Q: A phenylalanine sits on a strand of the target, beside helices that mix charged and nonpolar side chains. What protein is this?

A: It is a DPANN-group protein, or possibly one domain of it, annotated as the cytotoxic translational repressor of a toxin-antitoxin stability system.

Q: Here are the sequences, each numbered consecutively rather than by an antibody scheme.

Target: MRIFFTKTSEKQISKLNLRFQDKILKTLEKFEIGEKVDLKKLKGKSDEYRIRVGGYRVILSIKDKDFLVTDVGKRENIYLIFL

Starting nanobody: QVQLVESGGGLVQAGGSLRLSCAVSGRTDSIYAVGWFRQAPGKEREFVAGIYWDSGSTYVADSAKGRFTISRDNAKNSVYLQMDSLKPEDTALYYCAAATSFLRGTLLNEEAYDYWGQGTQVTVSS

In silico complex, binder last:
Amino acid sequence: MRIFFTKTSEKQISKLNLRFQDKILKTLEKFEIGEKVDLKKLKGKSDEYRIRVGGYRVILSIKDKDFLVTDVGKRENIYLIFL
Amino acid sequence: QVQLVESGGGLVQAGGSLRLSCAVSGRTDSIYAVGWFRQAPGKEREFVAGIYWDSGSTYVADSAKGRFTISRDNAKNSVYLQMDSLKPEDTALYYCAAATSFLRGTLLNEEAYDYWGQGTQVTVSS
């Protein structure tokens, strides 16, 4: 299984200070190799998920064996994306 | 452009050590990660270890965990792979590679790497 990023999510991650970038990327690396992460399936679409990383949420779409990171943000900002 | 040149490969007995070097030059301000990959004869190329350029945070593959260490010398723009407790199974052509964007993947994914070195041979005798 592989993880890919949209241009939006790449920019969102790149704007974070290095400590939070590391936290998010290392959590995604754990997920990529099948280790447990704080994963939740989102209502409304069968192929959308959220990974919690501290105060941040990582939004992913799944197709076949691969994941696309579509958005990264703080919990309060992420609510608007799900509505 | 980014250029990478590997060095430090060679023949070593099982249980021995080698230190591989990757000299990185060119537009190094555009690099987000450097990774080491290896390819044994008849096998697919596999990730060994990677380092995030700015933070220095590292990841080592399970097959090498506890035996290999990746590091960066910020002053020289060099990345090192210290290889200890070498086994015959470690025999391979070792490549360093640089990624300038993680748009195509994490440091684990070889497709994320835009620039590749020529490789350095490591041979571990039993």
């Amino acid at each position: 299984m592989r993880i890919f990023f949209t241009k939006t999510s790449e920019k969102q991650i790149s704007k974070l200070n290095l400590r939070f970038q590391d936290k998010i990327l290392k959590t995604l690396e754990k997920f990529e190799i099948g280790e447990k992460v704080d994963l939740k399936k989102l209502k409304g679409k069968s192929d959308e998920y959220r990974i919690r990383v501290g105060g941040y949420r990582v939004i992913l779409s799944i197709k076949d064996k691969d994941f696309l990171v579509t958005d990264v943000g703080k919990r309060e900002n992420i609510y608007l994306i799900f509505l | 452009q980014v250029q990478l040149v590997e060095s430090g490969g060679g023949l070593v007995q099982a249980g021995g050590s080698l230190r591989l070097s990757c000299a990185v030059s060119g537009r190094t301000d555009s690099i987000y990660a450097v990774g080491w990959f290896r390819q044994a004869p008849g096998k697919e190329r596999e990730f060994v270890a990677g380092i995030y350029w700015d933070s220095g945070s590292t990841y080592v593959a399970d097959s090498a965990k506890g035996r290999f260490t990746i590091s960066r010398d910020n002053a020289k723009n060099s990345v090192y792979l210290q290889m200890d407790s070498l086994k015959p199974e470690d025999t391979a052509l070792y490549y360093c590679a640089a990624a300038t964007s993680f748009l195509r993947g994490t440091l684990l994914n070889e497709e994320a790497y835009d620039y590749w070195g020529q490789g350095t041979q490591v041979t571990v005798s039993s």

How does the binder meet the target?

A: All structures and outcomes here are computed predictions, untested by experiment. The binder's CDR2 lies against the target helix carrying D22, L25, K26 and E29. Its CDR3 reaches that phenylalanine, F5, along with the target's R2, E10 and E32. Each variant is built on and compared with the incumbent, the best design so far.

Q: Which direction does predicted binding move with D54S?

A: Downward. The binder's D54, in CDR2, rests against the target's L18. Serine is shorter and uncharged, and the variant cannot be placed reliably on the target, so the cause is unclear. The starting design stays.

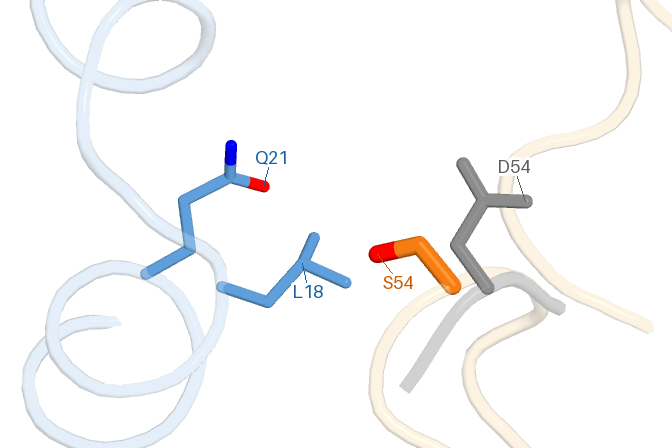
D54S laid onto the earlier pose near the target's L18 and Q21, with the old side chain gray, the new one orange and target residues blue. In every panel, a dashed line is a polar contact in that particular model; the discussion ignores those that don't recur across predictions.

Q: Is the Y59W variant predicted to bind more strongly?

A: Yes, it appears to. In CDR2, tyrosine lies against the target's E29, while tryptophan also reaches K30 and I33. The larger ring probably covers more nonpolar surface, including the hydrocarbon stems of the charged residues. This variant becomes the incumbent.

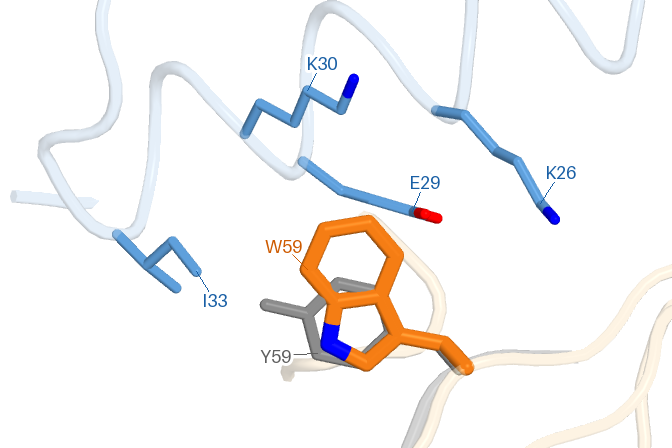
Y59W beside the target's K26, E29, K30 and I33.

Q: Does L103F make the binder bind better?

A: No, it is predicted to bind much worse. The CDR3 leucine nestles against the target's T6 and K7. A rigid aromatic ring may be hard to fit there, though the variant has no dependable placement to confirm a clash. Leucine stays.

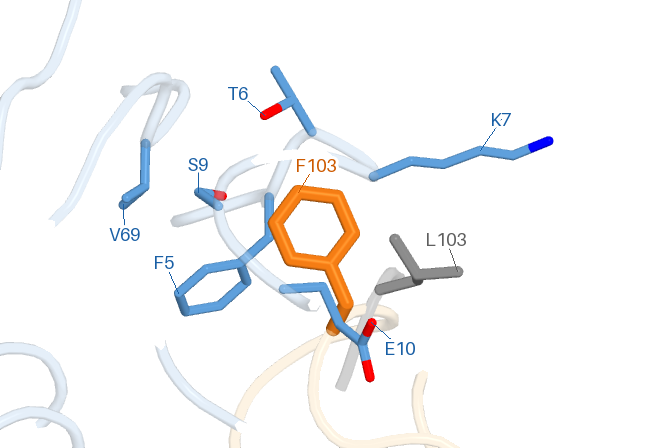
L103F laid onto the earlier pose, with the target's F5, T6, K7, S9, E10 and V69.

Q: Compared with the incumbent, does T58A improve binding?

A: No, predicted binding declines sharply. The binder's T58, in CDR2, only grazes the target's K26, and with alanine the docking becomes uncertain. So slight a contact does not explain the loss. Threonine may help shape the binder itself, and it is retained.

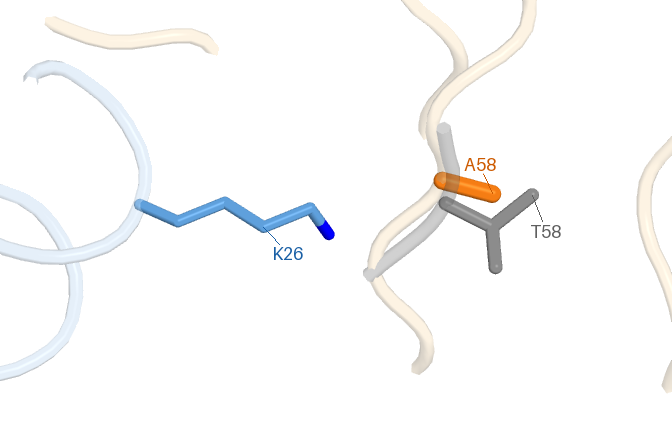
T58A near the target's K26.

Q: Which way does binding move with D54S, now that W59 is present?

A: Steeply downward, in the prediction. Aspartate again lies against the target's L18, and serine again leaves the binder without a clear position. The tryptophan does not make this mutation tolerable, so D54 stays.

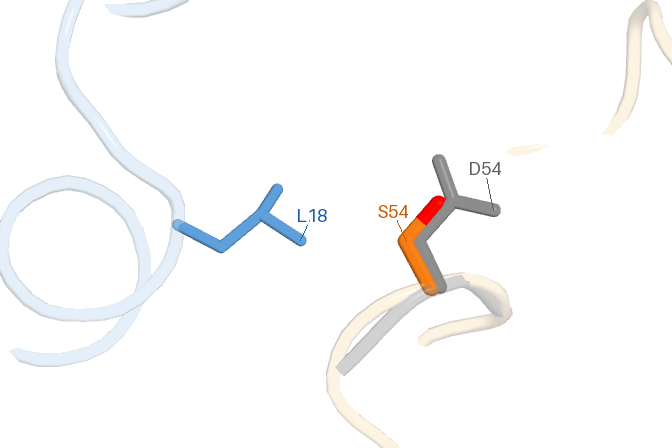
D54S laid onto the earlier pose beside the target's L18.

Q: Is the T106L variant predicted to bind more strongly?

A: No, it appears to bind more weakly. The binder's T106, in CDR3, touches the target's I3, F5 and E29 and hydrogen bonds to E32. Leucine is larger and has no hydroxyl to offer, a plausible cause, although its own contacts cannot be established. Threonine is kept.

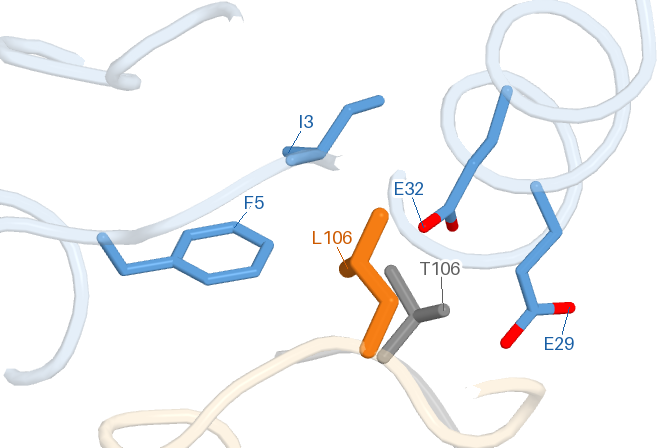
T106L laid onto the earlier pose, with the target's I3, F5, E29 and E32.

Q: Does Y52R make the binder bind better?

A: Yes, predicted binding goes up greatly. The CDR2 tyrosine leans on the target's L25 and hydrogen bonds to E29. Arginine keeps the L25 contact and forms a salt bridge with E29, while the binder's T106 settles against the target's E32. A long stem with a positive tip seems well matched to a leucine flanked by acids. The new incumbent carries R52 and W59.

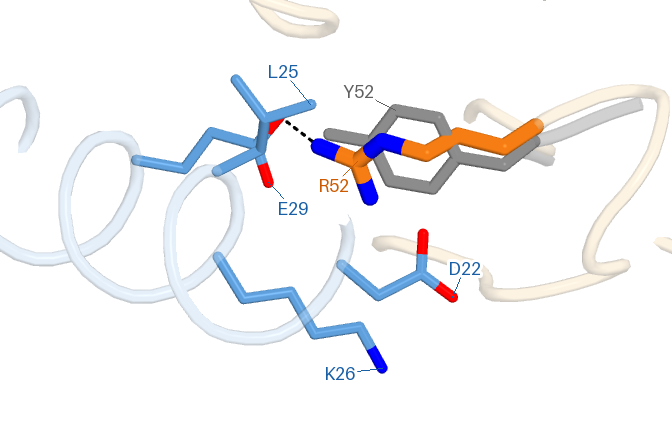
Y52R among the target's D22, L25, K26 and E29.

Q: Against that incumbent, does L103M improve binding?

A: No, predicted binding is on a par. Leucine here touches the target's K7 and E10, and its backbone hydrogen bonds to the backbone of F5. Methionine gives up E10 but keeps the rest, suggesting that this contact is dispensable. The incumbent stands.

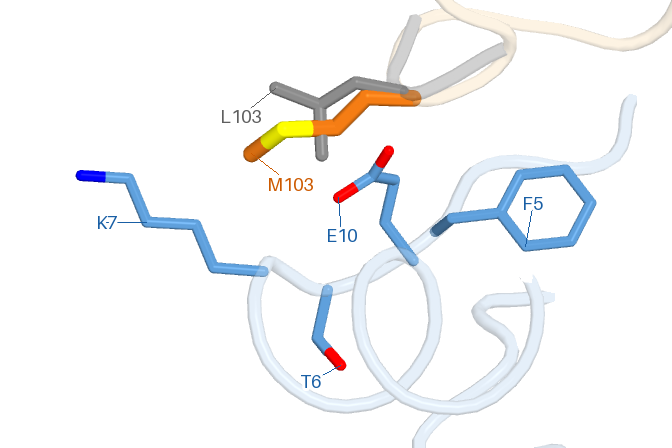
L103M with the target's F5, T6, K7 and E10.

Q: Which direction does binding move with L103R?

A: Nowhere; the prediction stays about flat. Arginine preserves leucine's backbone bond to the target's F5 and its contacts with K7 and E10. The binder's S101 gains a hydrogen bond to E10, without evident benefit. Together with the methionine and phenylalanine results, this suggests room for flexible chains but not a stiff ring. Leucine remains.

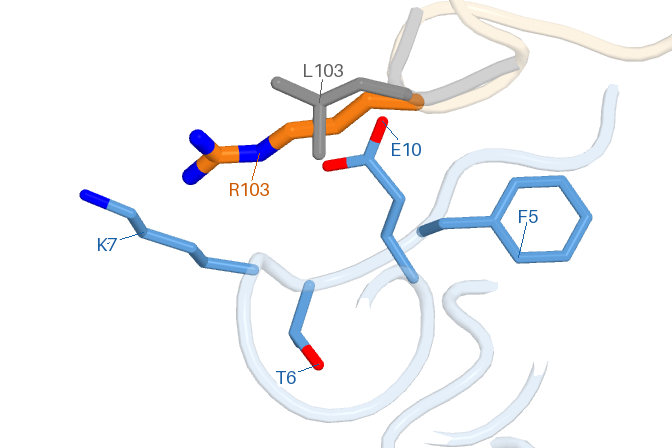
L103R with the target's F5, T6, K7 and E10.

Q: Is the F102L variant predicted to bind more strongly?

A: No, it appears far weaker. The binder's F102, in CDR3, fits among the target's F5, E10, I13 and L25, and leucine no longer reaches I13.

CDR2 changes too. The binder's R52 leaves the target's L25 and E29 for a salt bridge with D22. The binder's S57 trades its hydrogen bond to D22 for one to K26, which the backbone of T58 also bonds. This rearrangement may matter more than the local loss. The mutation is dropped.

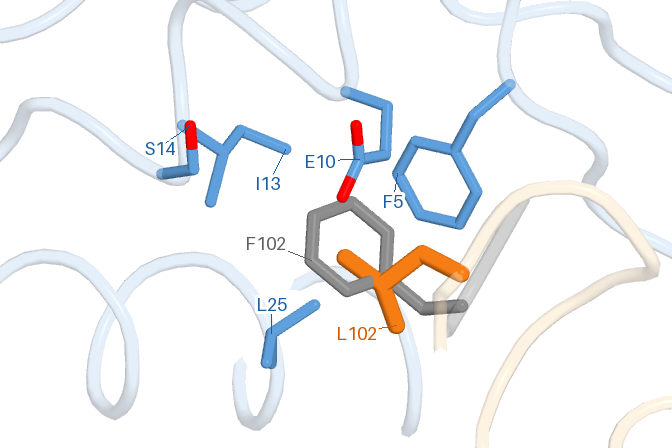
F102L with the target's F5, E10, I13, S14 and L25.

Q: Does R52N make the binder bind better?

A: No, it is predicted to bind much worse. Arginine touches the target's L25 and pairs with E29, whereas asparagine holds no lasting contact, probably because it is short and neutral. The binder's S55 also loses its hydrogen bond to the target's D22, although S57 gains one to K26. Arginine stays.

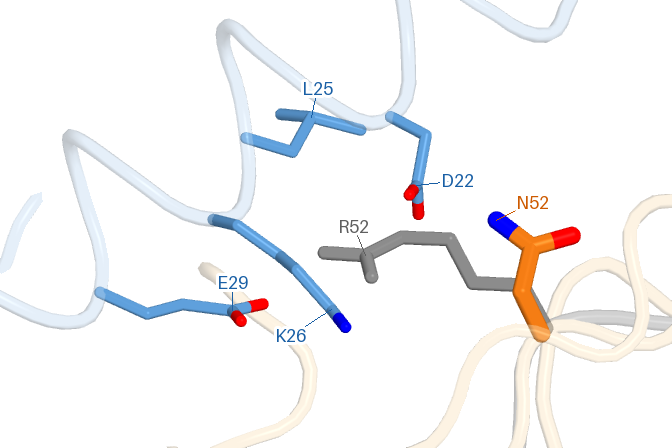
R52N among the target's D22, L25, K26 and E29.

Q: Compared with the incumbent, does L108R improve binding?

A: No, predicted binding falls a long way. The CDR3 leucine sits against the target's E29. Arginine keeps that contact and adds I33, and the backbone of the binder's T58 bonds to the target's K26. These gains do not explain the decline. No salt bridge appears despite the nearby acids, so the charge may be poorly accommodated. Leucine is kept.

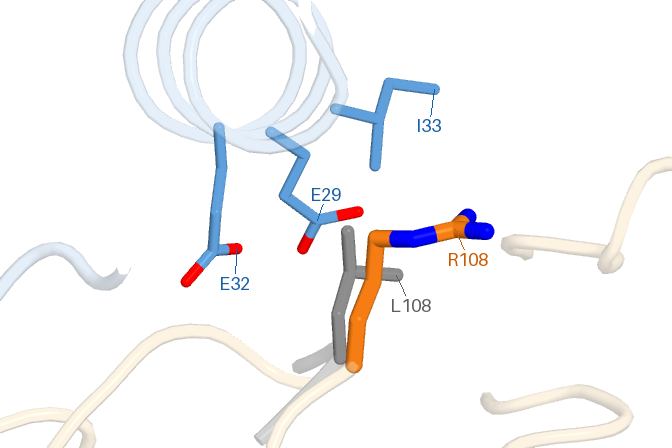
L108R beside the target's E29, E32 and I33.

Q: Which direction does binding move with F102P?

A: Upward, in the prediction. Of phenylalanine's partners on the target, F5, E10, I13 and L25, proline keeps only E10. The binder's Y32 also leaves L25, and its L103 leaves K7. In exchange, L103 rests on the target's F5, the binder's R104 makes a backbone hydrogen bond with F5, and R52 adds a salt bridge to D22 while holding E29.

Since leucine fares badly here, a smaller side chain alone is unlikely to be the reason. Proline restricts the backbone and may favor a loop shape that meets the strand better. P102 joins R52 and W59 in the incumbent.

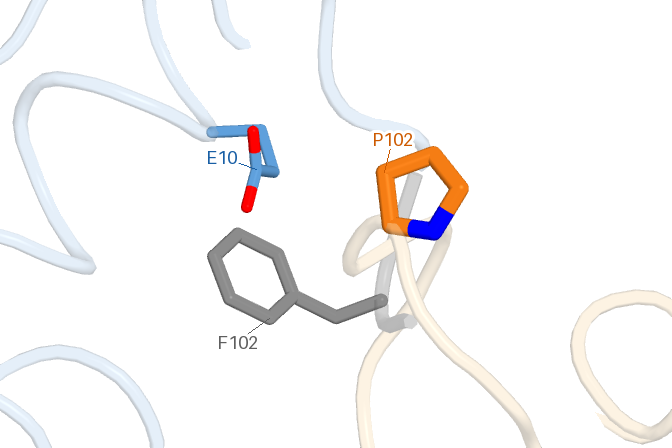
F102P near the target's E10, with the old binder laid onto the new pose.

Q: Is the R104Y variant predicted to bind more strongly?

A: No, it appears much weaker. The binder's R104, in CDR3, bonds to the target's F5 backbone to backbone. Tyrosine could in principle do likewise, yet no trustworthy arrangement of the complex emerges. The contacts leave this unexplained, and R104 stays.

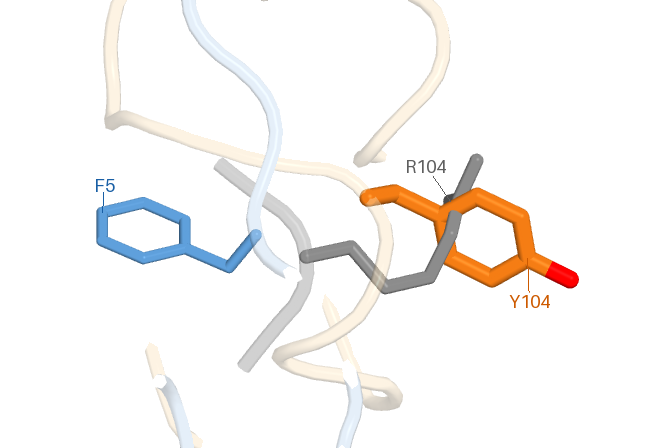
R104Y beside the target's F5.

Q: Does R52Y make this incumbent bind better?

A: No, predicted binding is far worse. Arginine now bridges the target's D22 and E29 while touching L25. Tyrosine contacts L25 and hydrogen bonds to E29, but cannot form salt bridges. The binder also loses the hydrogen bonds from S55 to the target's D22 and from the L107 backbone to E29, and its N109 leaves the target's F4. This again points to the value of positive charge, and R52 stays.

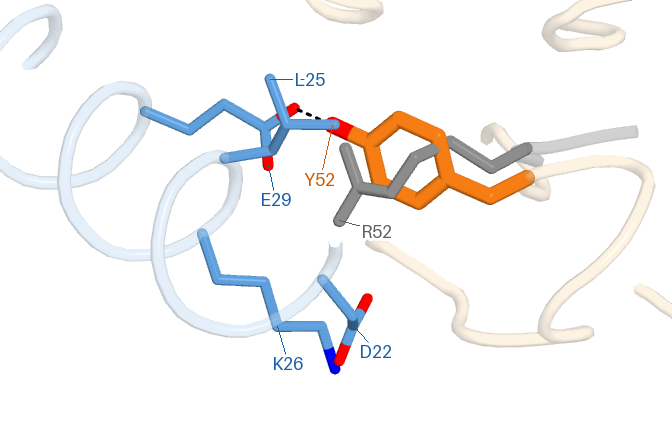
R52Y among the target's D22, L25, K26 and E29.

Q: Against the incumbent, does D54I improve binding?

A: No, predicted binding declines heavily. Both aspartate and isoleucine touch the target's L18, but with isoleucine the binder's R52 loses its salt bridge to D22. Since serine also does poorly, aspartate may help organize CDR2 in a way that a nonpolar partner for L18 cannot replace. D54 is retained.

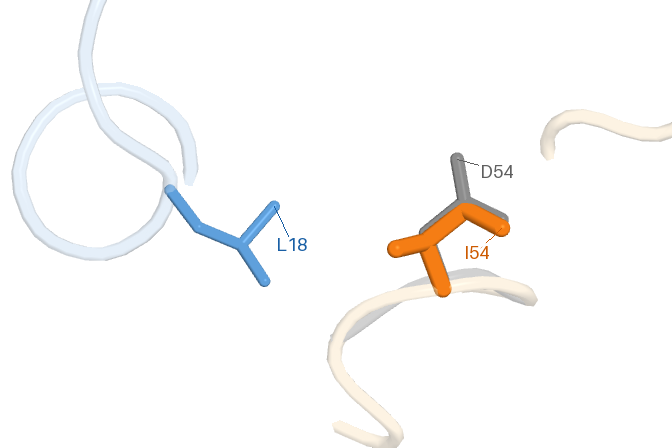
D54I beside the target's L18.

Q: Which design comes out best overall?

A: The one with Y52R, Y59W and F102P. It is predicted to bind far better than the start, and its interface is modelled with confidence.

Final nanobody: QVQLVESGGGLVQAGGSLRLSCAVSGRTDSIYAVGWFRQAPGKEREFVAGIRWDSGSTWVADSAKGRFTISRDNAKNSVYLQMDSLKPEDTALYYCAAATSPLRGTLLNEEAYDYWGQGTQVTVSS

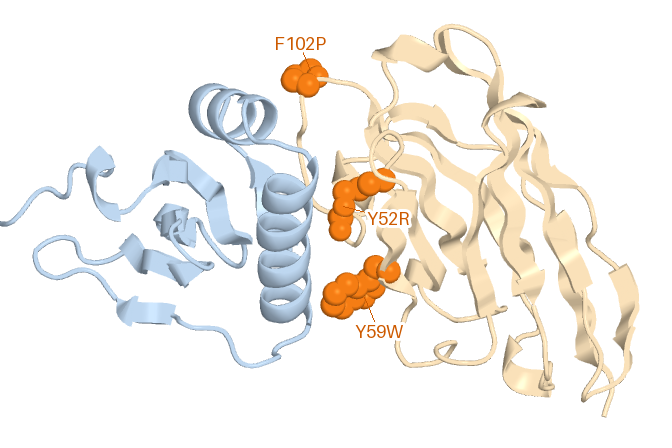
The final complex, with the target pale blue, the binder pale orange and the side chains that differ from the start as orange spheres.

Q: What does this target want from a binder?

A: Along the helix, the predictions favor a long, positive side chain at binder position 52, spanning the target's D22 and E29 over L25. They favor a broad aromatic ring at 59, covering E29, K30 and I33, with aspartate kept at 54 and threonine at 58.

Along the strand, they favor proline at binder position 102 and arginine at 104, whose backbone pairs with the target's F5. Position 106 suits a small hydroxyl-bearing residue that bonds to E32, and 108 suits leucine. The binder's N109 and E111, neither varied here, hold the target's R2 to F4 stretch. Before proline is introduced, position 103 accepts leucine, methionine or arginine.

The predictions argue against neutral residues at 52, serine or isoleucine at 54, alanine at 58, leucine at 102 or 106, aromatic rings at 103 or 104, and arginine at 108. Extra contacts or nearby opposite charges alone do not ensure stronger predicted binding.